Exploring an antibody interface with a DUF2188 protein

Our target is a DUF2188 domain-containing protein from Actinomycetes, possibly just one domain of it: MPGRPDPAGTSEGPAGGAAADAPWTWRYETADGHVTGHSETFDSQSDAETWLGTEFEDLLEHGVDKVTLLEGERVAYGMSLHES

Our starting binder is an antibody Fv: VH: QVQLQESGAELMKPGASVKLSCKTSGYTFTEYFIEWLKQRPGHGLEWVGEIIPENGYTKYNEKFKGRATFTADTSSNMAYMQLSSLTTEDSAIYYCARAEIDSIRGMDYWGQGTSVTVSS VL: DIVMTQSPSSLSVSAGEKVTLSCKSSQSLLLFVKNVNFLAWYQQKPGQAPKLLIYGASTRYSGVPDRFTGSGSGTDFTLTISSVQAEDLAVYYCQNYHDTPYTFGAGTKLELK

In silico complex, binder last:
């Protein structure tokens, strides 16, 4: 059930600040930094975070070790899905 | 040793632009946000915004959007903030700080601050 | 914007006393997945830049003495100094770093009698 974002991003380039149309997504990564996919899009940071709370175990089972929260292409933060 | 060294004090007139610099050393510049903050007596700390030096992506506090511009030069480990259309309310100490991109931590190293005074 | 409300605005205590500083956010700062709050505490001594004390509401930054304890979750947070030292004279700020713009409380000024 993982989201699959479009391969071509639509985010603003450097120095651009237009966030009104920038979707929130999770980028999926392995421990060695290989990107394995993206979630579906969300309208808000809160929605993305709530979604992750229900899906993180499935992501772990499918080999996702780390996720990075994106607003368009801007990184908000990254974190390991493994226990701290 | 991690250091963020900020440029010297600035005396400016209303309507002018100022460009502040933040020279970093002792760490991998591209692994951290550079955060910009404003502090005025009686108004506490305000977040101006941030830049990701590796790709140049920025996020601005809406209060400063259109007047603040961040840039970074990864070849020299320098970050810059330009603030245009200055008013006396821009008189403050401005800090640069770093925050680790791939974690959920705060701003762990700060520059010493740059005093900007705007007066006619 | 998330509003951060600190109390008291100032207090004056004797060395060795325990003090408790309050910080409340207008929205929850809790990340459910990791049970981590996007809440930091900073100490700013006169004439100096702020220094990070606590992140994640309760994790002490490297080199911070264990007399500093962060606690709380969601919207209510506390910084406790178990035995105030002379060098703890400072303004203490809490900070939201979850939603942009990141926002700070107005600060609590700690003075020693």
């Amino acid at each position: 059930m993982p989201g699959r974002p479009d391969p071509a991003g639509t985010s603003e380039g450097p120095a651009g600040g237009a966030a009104a149309d920038a979707p929130w997504t999770w980028r999926y990564e392995t421990a060695d930094g290989h990107v394995t996919g993206h979630s579906e899009t969300f309208d808000s940071q809160s929605d993305a975070e709530t979604w992750l709370g229900t899906e993180f175990e499935d992501l772990l089972e499918h080999g996702v070790d780390k996720v990075t929260l994106l607003e368009g292409e801007r990184v908000a933060y990254g974190m390991s899905l493994h226990e701290s | 040793q991690v250091q963020l060294q900020e440029s010297g004090a600035e005396l400016m007139k209303p309507g002018a632009s100022v460009k502040l610099s933040c020279k970093t050393s002792g760490y991998t510049f591209t692994e951290y946000f550079i955060e910009w903050l404003k502090q005025r007596p009686g108004h506490g700390l305000e977040w101006v915004g941030e830049i990701i030096p590796e790709n140049g992506y920025t996020k601005y506090n809406e209060k400063f959007k259109g007047r603040a511009t961040f840039t970074a030069d990864t070849s020299s480990n320098m970050a810059y903030m330009q603030l245009s259309s200055l008013t006396t309310e821009d008189s403050a100490i401005y800090y640069c700080a770093r925050a680790e991109i791939d974690s959920i931590r705060g701003m762990d190293y700060w520059g010493q601050g740059t005093s900007v005074t705007v007066s006619s | 914007d998330i509003v951060m409300t600190q109390s008291p605005s100032s207090l004056s205590v004797s060395a060795g006393e325990k003090v408790t500083l309050s910080c409340k956010s207008s929205q929850s700062l809790l990340l459910f997945v990791k049970n981590v709050n996007f809440l930091a505490w900073y100490q700013q001594k006169p004439g100096q830049a702020p220094k990070l004390l606590i992140y994640g509401a309760s994790t002490r930054y490297s080199g911070v003495p264990d007399r500093f304890t962060g606690s709380g979750s969601g919207t209510d947070f506390t910084l406790t100094i178990s035995s105030v030292q002379a060098e703890d004279l400072a303004v203490y700020y809490c900070q939201n770093y979850h939603d942009t713009p990141y926002t700070f409380g107005a600060g609590t000024k700690l003075e020693l009698k």

The site combines a helix, which carries Gln45, Glu49, Leu52 and Phe56, with strands and loops running from Lys66 to His82. At the outset, CDR-H2 faces the charged group of Glu71, Glu73 and Arg74, while CDR-H3 reaches Lys66, Val75 and Gly78. The light chain covers the helix, along with Tyr77 and Met79.

Binder residues are marked VH or VL, and unmarked residues are the target's. Numbering is sequential along each chain and follows no antibody scheme. Every structure and binding effect here is computed, and none has been checked by experiment. Each round makes replacements in the best design so far, which we call the parent.

Round 1. We begin with VH Y57K in CDR-H2, which gives a predicted gain. The tyrosine lies against Glu73 and hydrogen bonds to it, whereas the lysine forms a salt bridge. An acidic loop residue is plausibly better served by an opposite charge than by a neutral hydroxyl. This variant becomes the parent.

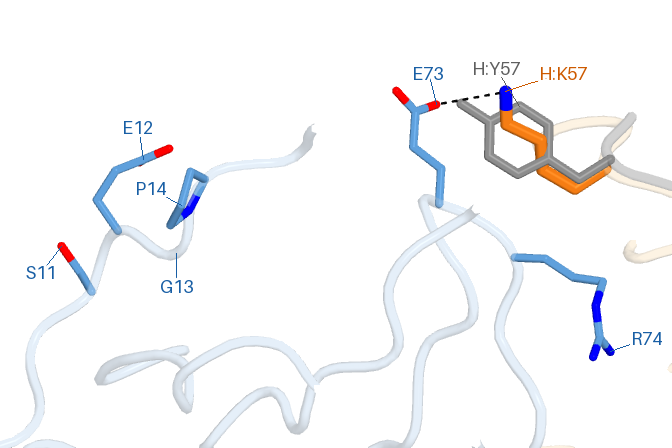
VH Y57K near Glu73 and Arg74, with the old side chain in gray, the new one in orange and target residues in blue. These views use one predicted model apiece and draw its polar contacts as dashes; the discussion ignores those that don't recur across predictions.

Round 2. VL F38M, in CDR-L1, is strongly disfavored by the calculation. The phenylalanine rests against Tyr77, and with methionine the model cannot settle on a reliable complex. Losing a flat ring beside another ring may matter in this parent, but we have no trustworthy new contacts to inspect. We keep VL Phe38.

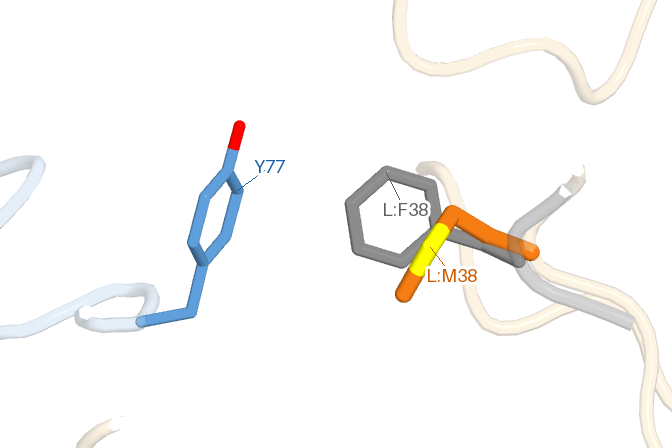
VL F38M beside Tyr77, with the variant overlaid on the parent's pose.

Round 3. With VL D99I in CDR-L3, the design is expected to be a stronger binder. The aspartate only grazes Gln45, and the isoleucine grazes Gln45 and Ser46. Such light contacts explain little, although shedding a negative charge near an acidic helix could be useful. We carry the isoleucine forward.

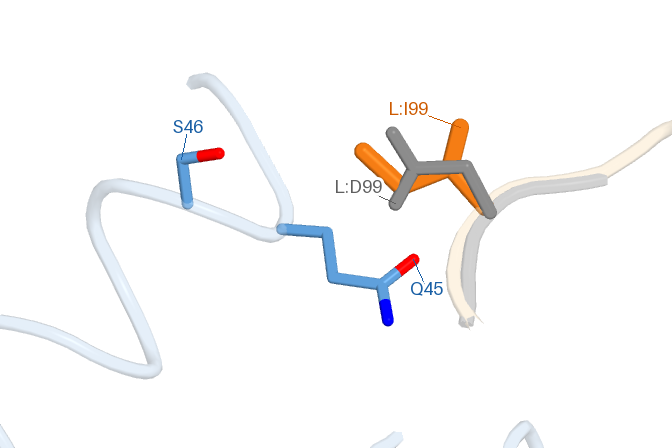
VL D99I next to Gln45 and Ser46.

Round 4. Next come VH D102G and VL V33I, together a large predicted loss. In CDR-H3, glycine gives up the aspartate's salt bridge to Lys66 and merely brushes Val75 and the stretch from Tyr77 to Met79. In CDR-L1, isoleucine keeps the valine's contacts with Leu52 and Phe56 but trades Met79 for Gly53.

Nearby, VH Ile101 loses its backbone hydrogen bond with Gly78, and VH Ile104 leaves Met79. New contacts from VH Ile101 to Val75 and VL Leu31 to Tyr77 evidently do not compensate. A loosened CDR-H3 is a reasonable explanation, though we cannot separate the two replacements. The parent stands.

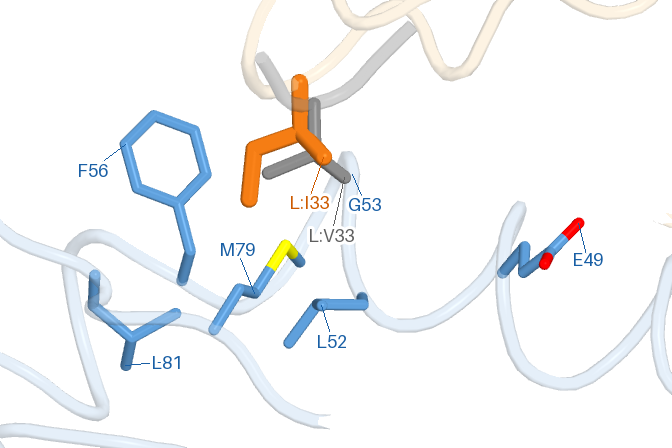
VL V33I among Leu52, Gly53, Phe56 and Met79.

Round 5. Pairing VH I52T with VH S103G is expected to hurt. In CDR-H2, isoleucine sits against Val75, while the smaller threonine only skims Val75 and Arg74. In CDR-H3, glycine preserves the serine's backbone hydrogen bond with Gly78, and elsewhere VH Asn55 gains one to the backbone of Glu73. Glycine might make its loop too flexible, but these contacts do not identify the cause. Neither replacement is kept.

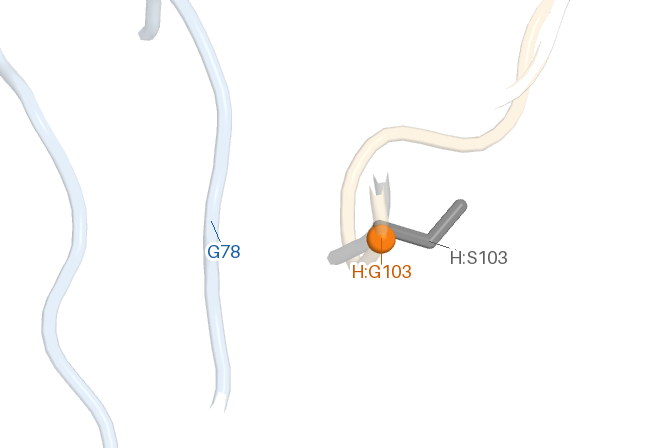
VH S103G alongside Gly78.

Round 6. VH K57P with VL H98L is predicted to be very harmful. In the parent, the lysine bridges to Glu73 and touches Arg74, and the CDR-L3 histidine hydrogen bonds to Glu49 and, through its backbone, to Gln45. The variant has no dependable docked structure. Proline cannot supply the charge, nor leucine the side-chain hydrogen bond, so either could be responsible. We stay with the parent.

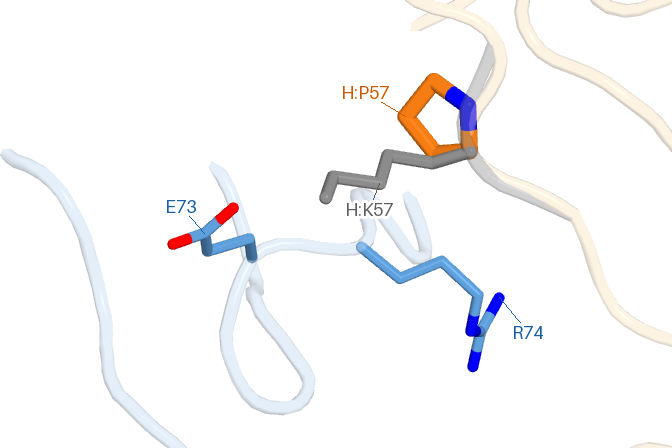
VH K57P near Glu73 and Arg74, with the variant superimposed on the parent's pose.

Round 7. VH I34M, in CDR-H1, is predicted to be harmless, with no real benefit either. Neither side chain makes steady contact with the target, so exchanging one hydrophobic residue for another probably leaves the interface alone. The parent is unchanged.

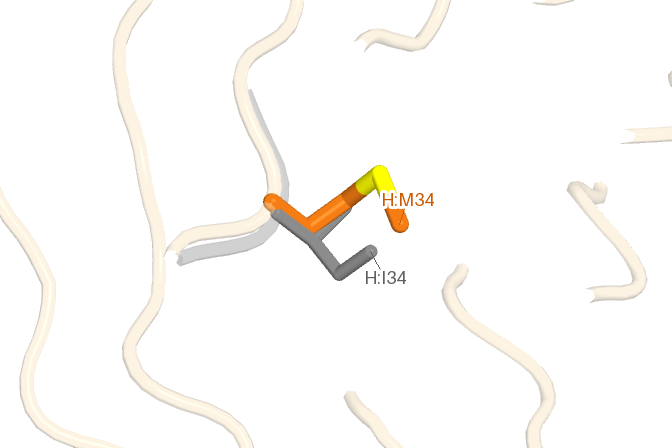
VH I34M, with no target residue close enough to draw.

Round 8. Now we combine VH K59R and VH I104M, and the design is expected to be a much weaker binder. In CDR-H2, arginine does what lysine does: it bridges to Glu71 and lies against the like-charged Arg74. In CDR-H3, methionine keeps the contact with Met79 and adds Tyr77.

As in round 4, VH Ile101 gains contact with Val75 and VL Leu31 with Tyr77, while the backbone bond from VH Ile101 to Gly78 disappears. That bond may be worth more than the extra packing, though we cannot say which replacement disturbs it. We discard both.

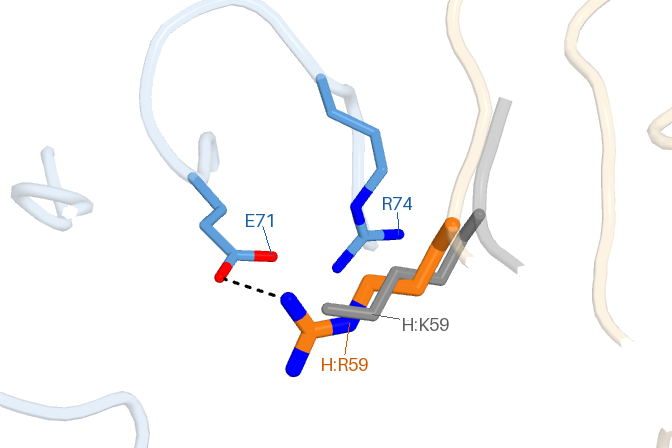
VH K59R with Glu71 and Arg74.

Round 9. VH D102E together with VL V33R produces a predicted loss. Glutamate keeps the salt bridge to Lys66, but the longer side chain also approaches Glu29, which may repel it. Arginine bridges to Glu57 and hydrogen bonds to the backbone of Gly53, abandoning the valine's hydrophobic contacts with Leu52, Phe56 and Met79.

Once more, VH Ile101 gains Val75 and loses its bond to Gly78. VH Ile104 also leaves Met79, and VL Lys34 loses its hydrogen bond to the Ser80 backbone. The new polar contacts seem not to repay all this, and the parent remains.

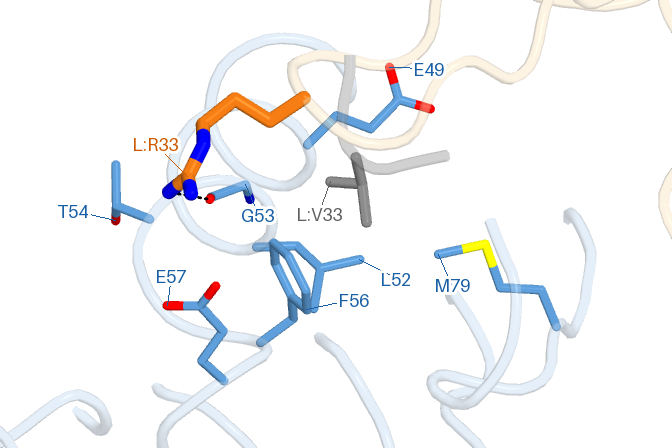
VL V33R near Leu52, Gly53, Phe56, Glu57 and Met79.

Round 10. On its own, VH I104L is about neutral in the calculation. Leucine reaches Tyr77 as well as the Met79 that isoleucine touches, and the binder shifts on the target. Broader contact brings no clear advantage here, so we do not adopt it in this round.

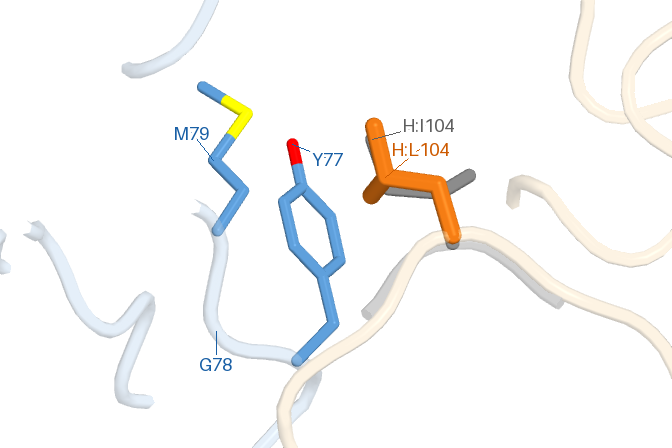
VH I104L beside Tyr77, Gly78 and Met79.

Round 11. VH K59Y is disfavored by the calculation. Tyrosine still leans on Arg74 and removes the like-charge pairing, but it forfeits the salt bridge to Glu71. We can infer that attraction to Glu71 outweighs any repulsion from Arg74. The lysine stays.

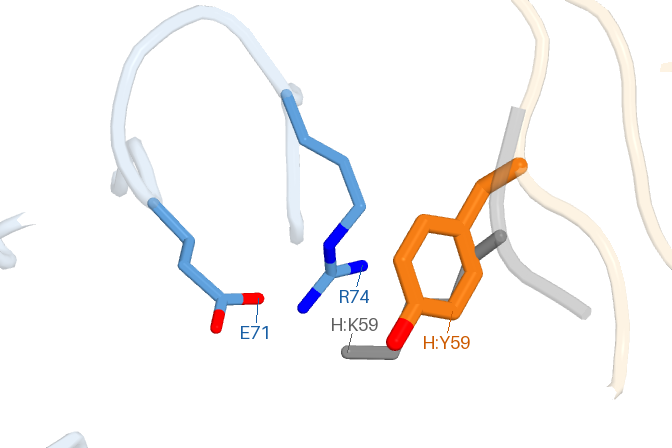
VH K59Y near Glu71 and Arg74.

Round 12. For VH E50F, in CDR-H2, we get a large predicted loss. The glutamate forms a salt bridge with Arg74, and the phenylalanine variant cannot be placed on the target with any certainty. A bulky neutral ring probably leaves that arginine without its partner, and may crowd it too. We retain the glutamate.

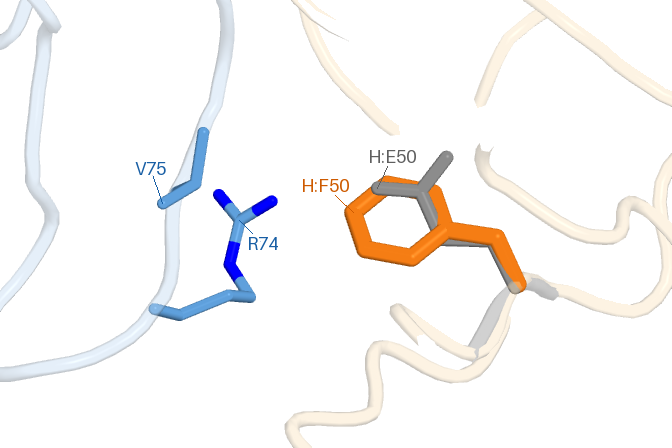
VH E50F near Arg74 and Val75, with the variant laid over the parent's pose.

Round 13. Two familiar replacements, VH I52T and VH I104L, are together predicted to be helpful. Threonine reduces the contact with Val75 to a light touch, while leucine spans Tyr77 and Met79.

Since leucine alone is neutral, threonine appears to contribute in its company, although the contacts do not show how. This also casts suspicion on VH S103G in round 5, but threonine is never tested alone. The pair becomes the new parent.

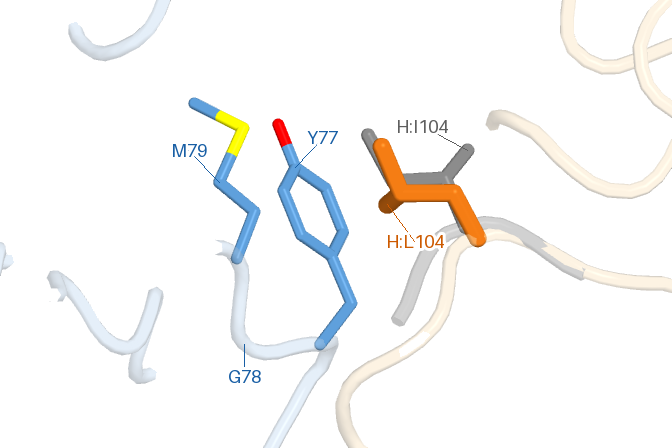
VH I104L with Tyr77, Gly78 and Met79.

Round 14. VH K59M combined with VL F38M is expected to hurt badly. The methionines take away the charge that pairs with Glu71 and the ring that meets Tyr77, and no reliable binding arrangement emerges. This fits rounds 2 and 11 without telling us how to divide the cost. We keep the parent.

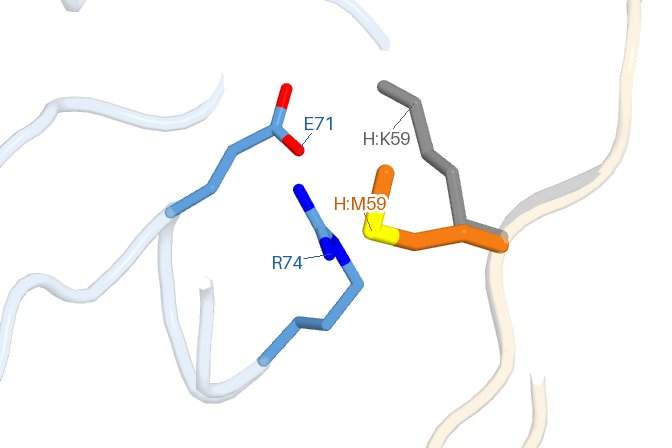
VH K59M near Glu71 and Arg74, with the variant overlaid on the parent's pose.

Round 15. VH T52P plus VH A99Q is favored by the calculation. Proline gives up even the threonine's light touch on Val75. At the base of CDR-H3, neither alanine nor glutamine contacts the target steadily. Direct contacts therefore do not explain the result, though either replacement might help hold its loop in a suitable shape. Both go forward.

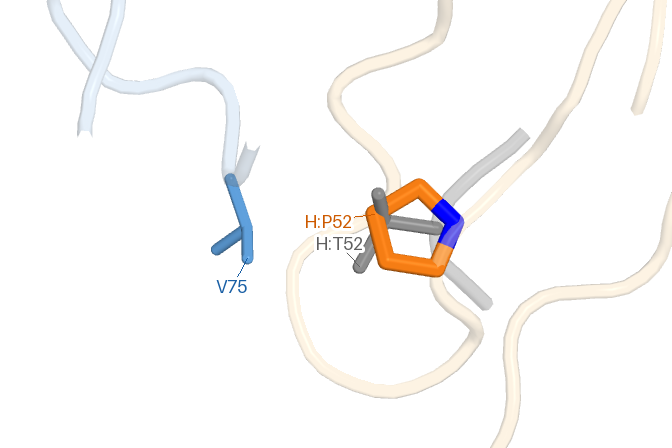
VH T52P near Val75.

Round 16. VH R105E with VL F38M leaves predicted binding about the same. In CDR-H3, neither arginine nor glutamate has a steady target partner. Methionine loses the phenylalanine's contact with Tyr77, but VL Leu31 now rests against that tyrosine.

Compare this with rounds 2 and 14: the need for VL Phe38 apparently depends on context. VL Leu31 may be standing in for it, and either the glutamate or the newer parent could be what allows that. The parent stays.

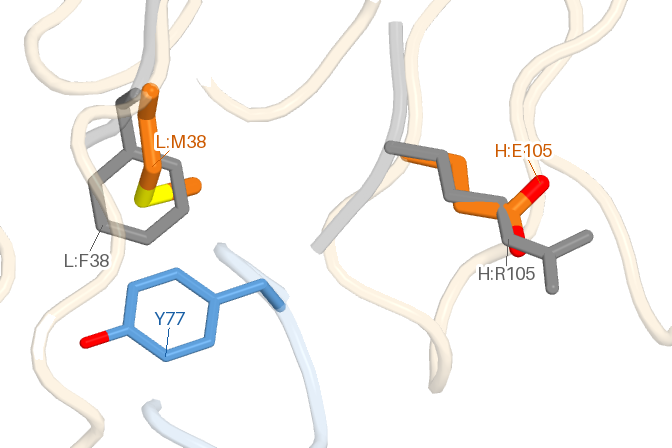
VL F38M and VH R105E, shown with Tyr77.

The best design is thus the one from round 15, carrying VH I52P, Y57K, A99Q and I104L, plus VL D99I. Its interface is modeled with confidence, and it is expected to be a much stronger binder than the starting antibody.

Here is its sequence: VH: QVQLQESGAELMKPGASVKLSCKTSGYTFTEYFIEWLKQRPGHGLEWVGEIPPENGKTKYNEKFKGRATFTADTSSNMAYMQLSSLTTEDSAIYYCARQEIDSLRGMDYWGQGTSVTVSS VL: DIVMTQSPSSLSVSAGEKVTLSCKSSQSLLLFVKNVNFLAWYQQKPGQAPKLLIYGASTRYSGVPDRFTGSGSGTDFTLTISSVQAEDLAVYYCQNYHITPYTFGAGTKLELK

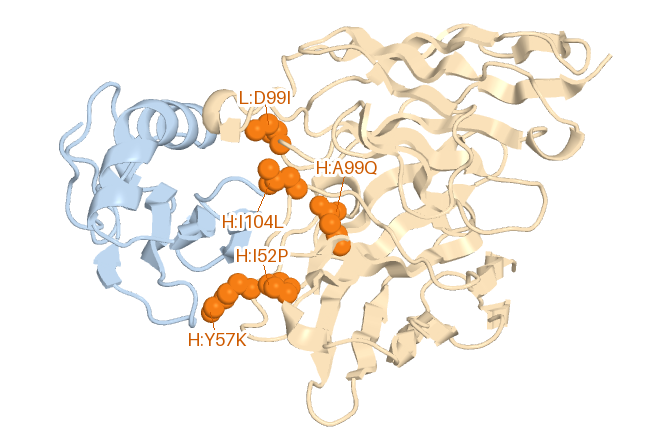
The whole final complex, with the target in pale blue, the binder in pale orange and side chains that differ from the start as orange spheres.

So what does this target want? The predictions favor matched charges: VH Glu50 for Arg74, VH Lys57 for Glu73, VH Lys59 for Glu71 and, with less direct evidence, VH Asp102 for Lys66. They also favor a CDR-H3 that keeps the backbone bond between VH Ile101 and Gly78.

Around Tyr77, Met79 and the helix, the favored design uses hydrophobic side chains: VH Leu104, VL Leu31, the compact VL Val33 and VL Phe38, whose ring is the safer choice. Polar support comes from VL His98 at Gln45 and Glu49, and from VL Lys34 at the backbone of Ser80 and His82. Isoleucine is preferred to aspartate at VL 99, while VH Pro52 and VH Gln99 are favored as a pair despite making no steady contact.

The calculations advise against removing the charged partners, and they suggest caution with glycine in CDR-H3 or larger residues at VL 33, though those are tested only in combinations. Finally, avoid pursuing extra contacts at the expense of the backbone bond to Gly78, since every variant that makes that trade is predicted to bind more weakly.